# Reading a minibinder interface on a DUF3558 protein

The starting design is a 91-residue minibinder that lays its third strand along a strand of its target, a DUF3558 domain-containing protein from Actinomycetes.

Target: MIRLVPVLLLALTACATTSPTAPKFEDTDPCSLLASGDAGQLSGSPARTGRSCHFPFDSLTVRLTMLSAKYADESQKLLSGGGYGGVVDGGQEGERDDRPLTSKCVDSSGEVTCDAVVEVRDGQLIGLKVLQRSHDLNVVGQVTQGLAARALERLPK

Starting design: MIIADIYAKKGKTPYSFPRLNIDVEDEDGRKWHFYYSVPDAEELESDGLLERIRAESEEELEKALKKLKKYKKAVDIFFFHYKLFLKVLKQ

Co-folded model of the target and the binder:
């Protein structure tokens, strides 16, 4: 009865050989999610490191990271540090797509850093780190929220 | 017992969106801030959300947020974050 093993292998192979509906998240270049004009002009080329991209805008920098993590876990880390929760609409043309977002902004000697996570879907997050010289935490927080919306809009369905 | 304020706030820069804000303060003075970015300020005005609403209990907050039928998913996400915030307080 040694020949029963090939049947199981064929079944697994058949499931794996259909056209891959590759998950849109895993195939996305993080550098494709933001563009010049999203927070002013880019002063240089975005630089990719793995699932992360650094965007050098004229007046601020953004690091966008595509994360495989649970939103509740990452949200709780930011909330524990004094962050706050929100919703961002990443929908395209006339269609709302409300997604949870958690962020935390800190001002240190006239430099504001905002960290945010937004849920694309279960287990798939976009992380943002925005750094700008500013005395207004709320302005940098608003820019961070807007960048989250831009990134969500550009993710392939 | 909580105090919560619900209000809309216009974006301050060309790169930011108007926000619906929910500020919550608990009996211990701990503050939590929830917001909803809305790209269309006319939608906020048509829903009457530019007027500040105060809730002085969780029951009043829930009733006030239930009026925001167009934003049901955002309200559900608010209560999801609110439950996470309560967990943080217990640590």
């Amino acid at each position: 009865m040694i020949r029963l093993v090939p049947v199981l292998l064929l079944a697994l192979t058949a499931c794996a050989t259909t056209s891959p509906t590759a998950p849109k998240f895993e195939d996305t270049d993080p550098c494709s999610l933001l563009a010049s004009g999203d927070a002013g002009q880019l002063s240089g080329s975005p630089a990719r490191t793995g699932r992360s991209c650094h965007f050098p805008f004229d007046s601020l920098t953004v690091r966008l990271t595509m994360l495989s993590a649970k939103y509740a876990d990452e949200s709780q880390k930011l909330l524990s540090g004094g962050g706050y929760g929100g919703v961002v609409d990443g929908g395209q043309e006339g269609e709302r797509d409300d997604r949870p977002l958690t962020s935390k902004c800190v001002d240190s000697s006239g430099e504001v850093t905002c960290d945010a996570v937004v849920e694309v879907r279960d287990g798939q997050l976009i992380g943002l780190k925005v750094l700008q010289r500013s005395h207004d935490l709320n302005v940098v927080g608003q820019v961070t929220q807007g960048l989250a919306a831009r990134a969500l809009e550009r993710l392939p369905k | 017992m909580i105090i919560a304020d619900i209000y809309a706030k216009k974006g301050k820069t060309p790169y930011s969106f108007p926000r619906l804000n929910i500020d919550v303060e608990d009996e211990d003075g701990r503050k939590w801030h929830f917001y909803y970015s809305v790209p269309d300020a006319e939608e906020l005005e048509s829903d009457g959300l530019l007027e500040r609403i105060r809730a002085e209990s969780e029951e009043e907050l829930e009733k006030a947020l239930k009026k925001l039928k167009k934003y049901k998913k955002a309200v559900d996400i608010f209560f999801f974050h609110y439950k996470l915030f309560l967990k943080v307080l217990k640590q």

The binder's backbone pairs with target G85 and V87. On one side, its third helix covers target Y71, L79 and P100; on the other, a binder loop meets the target helix carrying Q142. All structures here are predictions, and every outcome is computed from the modelled interface rather than measured.

## The paired strands

Q: How does the starting design respond to S37->Y with I77->V?

A: It is predicted to bind worse, so the start remains the running best. Binder S37 originally hydrogen-bonds to target Q145, while I77 rests on target V87 and P100. The variant cannot be placed reliably, leaving its contacts unknown.

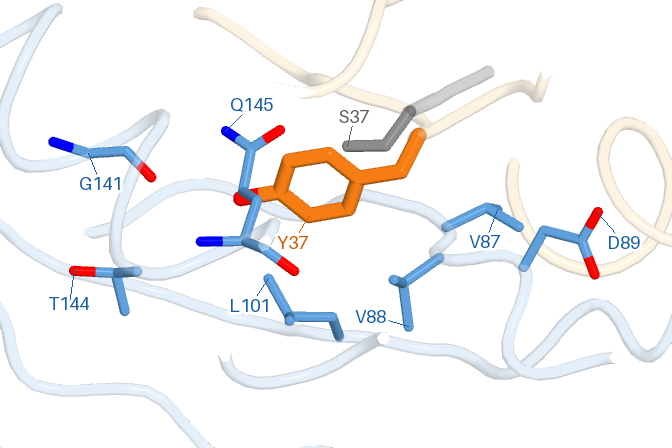
S37->Y is overlaid on the earlier pose near target V87 and Q145, with the old side chain gray, the new one orange and target residues blue. Dashes in these pictures mark polar contacts in a single prediction; the description keeps to bonds found in a majority of the models.

Q: What about K9->E with Y35->S?

A: This design outperforms the start in silico and becomes the running best. In the binder's first strand, E9 hydrogen-bonds to target N138, where K9 had no steady partner. S35 gives up tyrosine's packing against target G86, L101 and Q145, but keeps a hydrogen bond to Q145 and pairs with the backbones of both G85 and V87.

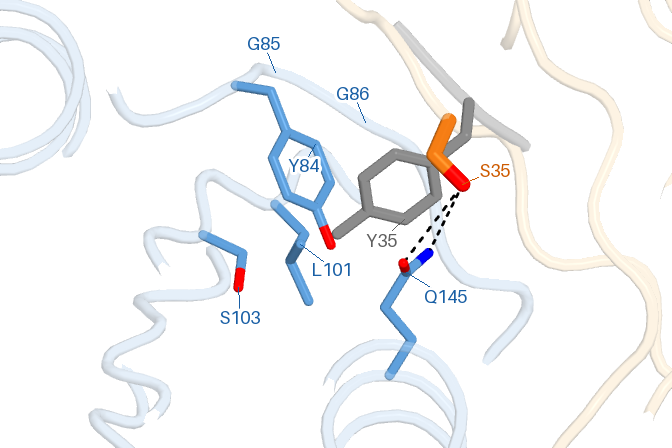
Y35->S is shown among target Y84, G85, L101 and Q145.

Q: How does Y36->E fare on the paired strand?

A: The modelled interaction gets weaker. Binder Y36 hydrogen-bonds to target R96 and D98. Glutamate forms a salt bridge with R96 but brings its negative charge close to D98, a repulsion that may outweigh the attraction.

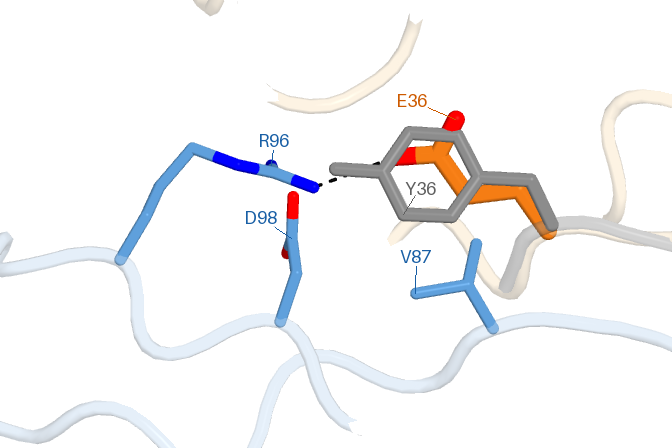
Y36->E is shown with target V87, R96 and D98.

## The first strand and adjoining loop

Q: What happens with E9->S?

A: The design scores far below the running best. Binder E9 reaches target N138, and serine may be too short to do likewise, though no dependable pose emerges to confirm this.

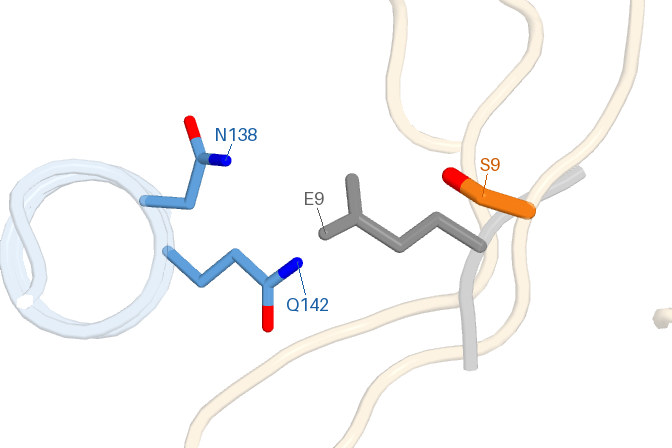
E9->S appears beside target N138 and Q142.

Q: What does G11->A do in the loop?

A: It is predicted to stabilize the complex and is carried forward. Both residues only graze target Q142, so direct contact does not explain the gain; alanine may restrain the loop. Binder K12 now packs against Q142, while E9 exchanges target N138 for Q142 as its hydrogen-bond partner.

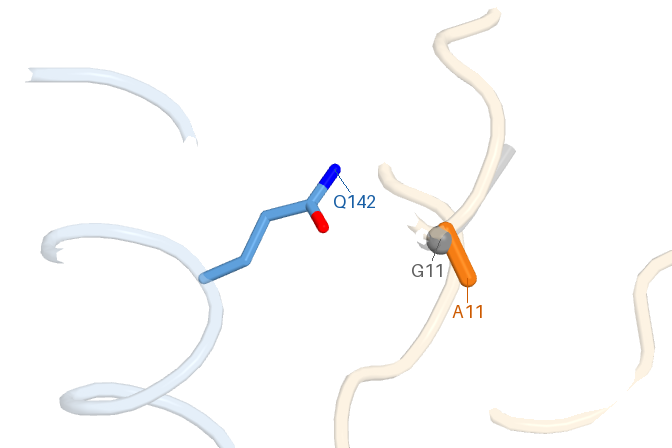
G11->A appears beside target Q142.

Q: How does Y15->I with R19->L compare?

A: The pair underperforms in silico. Binder I15 keeps tyrosine's contacts with target D38, A39 and V143 but loses G40. On the second strand, L19 still touches target Q142, yet its nonpolar side chain cannot replace arginine's hydrogen bonds to target Y84, N138 and Q145. Either loss could matter.

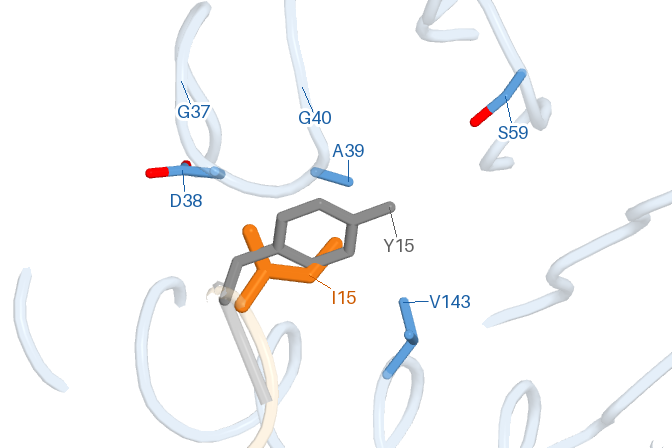
Y15->I is shown with target D38, A39, G40 and V143.

## The target strands and their flanks

Q: What follows from H33->R with I77->R?

A: Predicted binding is far worse, and the binder shifts position. Its residue 33 pairs with target V88 instead of G85. Binder R77 makes a salt bridge with target D98 but abandons isoleucine's packing on V87 and P100. The new charge pair apparently cannot compensate for the displaced interface.

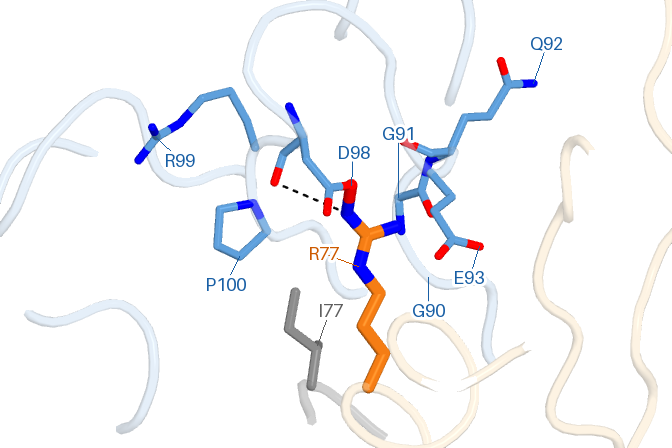
I77->R is shown near target G91, D98 and P100.

Q: Where does E9->T with A74->S rank?

A: It scores far below the running best. Binder T9 merely brushes target Q142, which E9 hydrogen-bonds. In the third helix, S74 trades alanine's contact with target V87 for a hydrogen bond to D98, and binder Y36 loses its bonds to target R96 and D98. The two substitutions' effects cannot be separated.

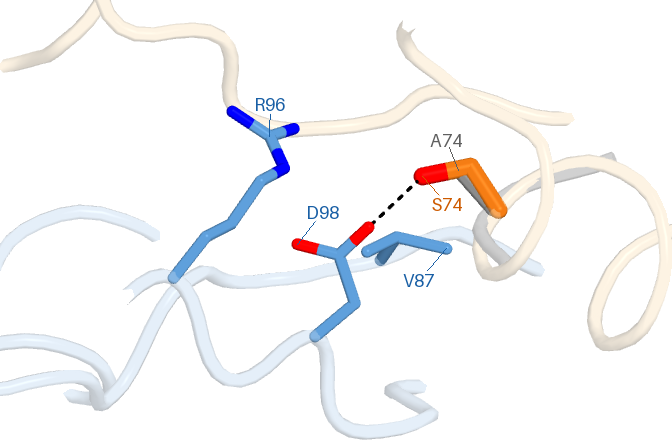
A74->S appears with target V87, R96 and D98.

Q: And Y36->M with E43->Y?

A: Predicted binding is about the same, and neither substitution is kept. Binder M36 stays against target V87 without tyrosine's hydrogen bonds, while Y43, in the first helix, loses glutamate's salt bridge to target R96. Those polar links seem dispensable here, although new contacts with target R150 and Q76 may compensate.

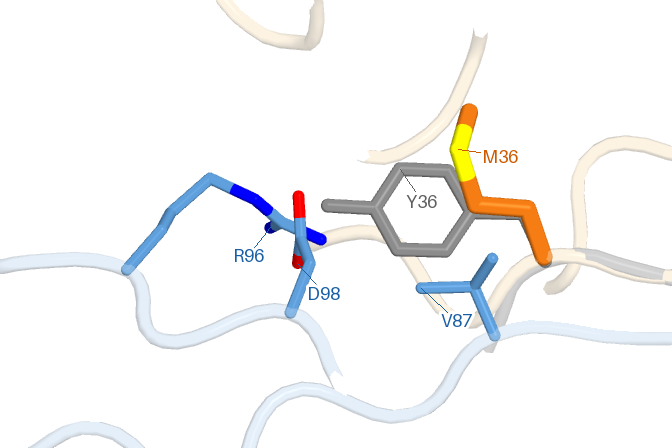
Y36->M appears with target V87, R96 and D98.

Q: What does the reversal S35->Y do alone?

A: It is predicted to destabilize the complex, so serine stays. Tyrosine touches more of the target, including L101, and hydrogen-bonds to S103, but binder R19 loses its bond to target Y84. The ring may disturb its neighbours, a reminder that more contact need not mean a better fit.

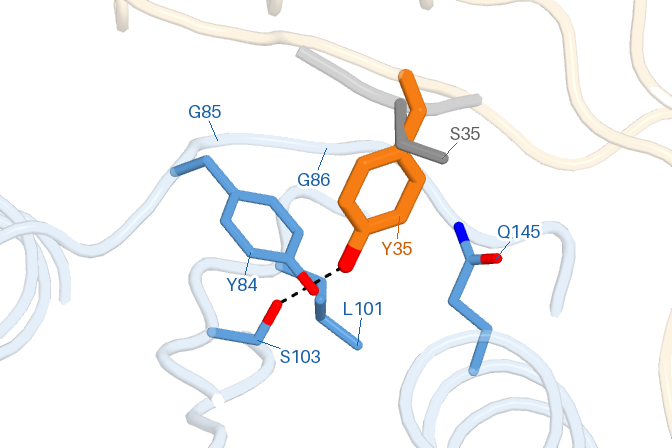
S35->Y is shown among target Y84, L101, S103 and Q145.

Q: How do K12->I and F34->V fare together?

A: The modelled interaction gets much weaker. Binder I12 retains lysine's contacts and adds target N138. V34 reaches only target G85, whereas phenylalanine spans G85, G86 and V87, and neighbouring binder Y36 loses its hydrogen bonds. The missing ring is a plausible cause, though it is not tested alone.

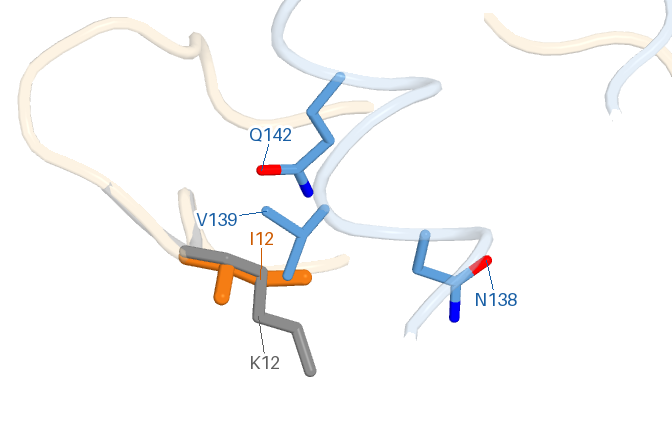
K12->I is shown beside target N138, V139 and Q142.

Q: What is the effect of Y36->Q with K73->R?

A: The design underperforms by a wide margin in silico. Binder Q36 keeps target V87 but loses the bonds to R96 and D98, and R73 lacks lysine's salt bridge to target D97. Since methionine also forgoes those hydrogen bonds, glutamine's polarity or the lost salt bridge may be the better explanation.

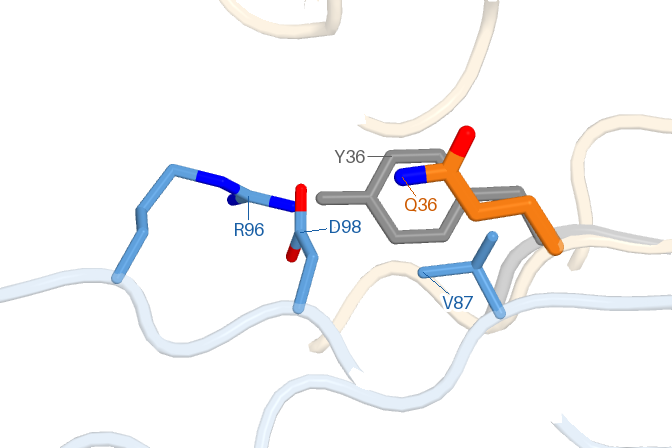
Y36->Q is shown beside target V87, R96 and D98.

## The third helix and its partners

Q: How does the complex respond to F17->T with I77->Q?

A: The pair is predicted to destabilize it greatly. In the running best, binder F17 lies against target G146, and I77 against target V87, D98 and P100. Polar replacements may spoil this packing, but the variant's placement is too uncertain to tell.

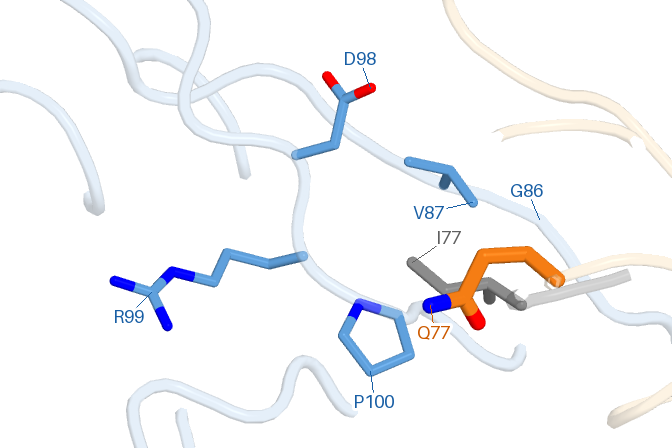
I77->Q is shown with target V87, D98 and P100.

Q: What does A74->F change?

A: The design scores about level with the running best, which keeps alanine. Both side chains contact target V87, suggesting that this site has room for a ring without rewarding it.

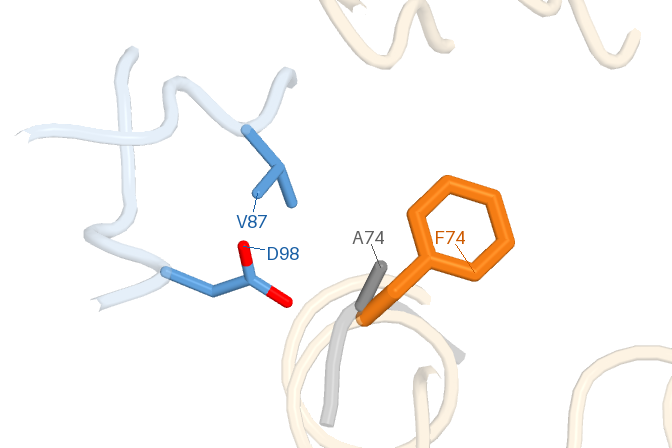
A74->F appears near target V87 and D98.

Q: How does I77->V do on its own?

A: It is predicted to bind worse. Valine still meets target V87 and P100 but no longer D98, and binder H81 loses its contact with P100. Isoleucine's extra carbon probably helps fill this space.

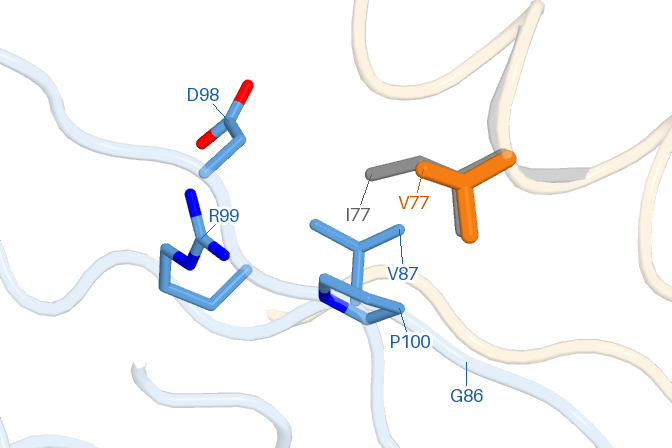
I77->V appears near target V87, D98 and P100.

## The binder's sheet and the interface rim

Q: What comes of E9->H with F34->Y?

A: The modelled interaction becomes far weaker. Binder H9 loses the hydrogen bond to target Q142, and Y34 touches target G85 but no longer G86 or V87. The salt bridge from binder E43 to target R96 also disappears. The added hydroxyl may fit poorly, though histidine could equally be responsible.

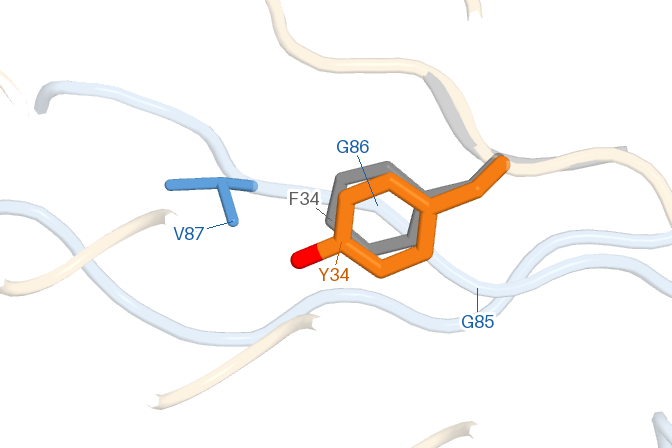
F34->Y is shown against target G85, G86 and V87.

Q: Where does W32->F with K87->E rank?

A: It scores above the running best, and both substitutions are kept. Neither binder position holds a steady target contact before or after, so direct contacts do not explain the result. Elsewhere, binder Y15 gains a backbone hydrogen bond to target R150, and binder L84 meets target Q76, suggesting an indirect effect.

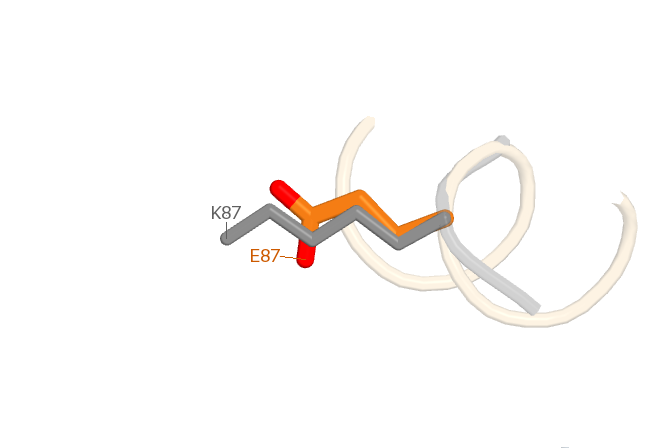
K87->E is shown with no target residue near enough to draw.

## The interface as a whole

The best design overall carries K9->E, G11->A, W32->F, Y35->S and K87->E. It is predicted to bind far better than the start, with a confidently modelled interface.

Final design: MIIADIYAEKAKTPYSFPRLNIDVEDEDGRKFHFSYSVPDAEELESDGLLERIRAESEEELEKALKKLKKYKKAVDIFFFHYKLFLEVLKQ

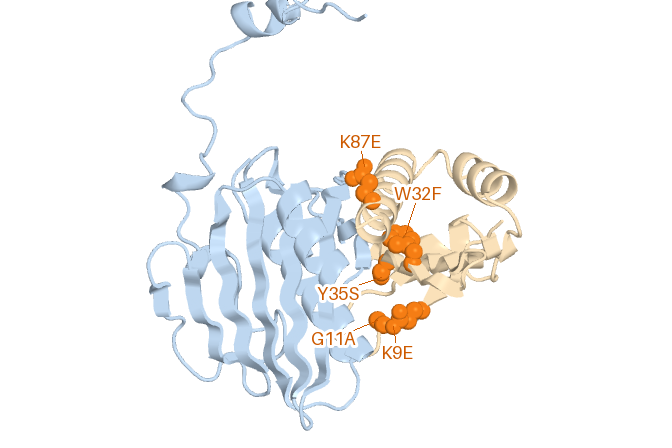
The final complex shows the target in pale blue, the binder in pale orange and side chains that differ from the start as orange spheres.

The predictions favor a binder strand paired with target G85 and V87, with serine rather than tyrosine at binder position 35 and, judging from double substitutions, phenylalanine at 34. Binder position 36 seems to suit a largely nonpolar side chain, tyrosine or methionine. In the third helix, isoleucine at 77 best covers target V87 and P100, while binder position 74 accepts alanine or phenylalanine.

Facing target N138 and Q142, the predictions favor binder glutamate at 9 and alanine at 11, with less direct support for keeping Y15 and R19. They argue against a negative charge at binder position 36 beside target D98, against shortening binder E9 or I77 and, more tentatively, against polar or charged residues at 77.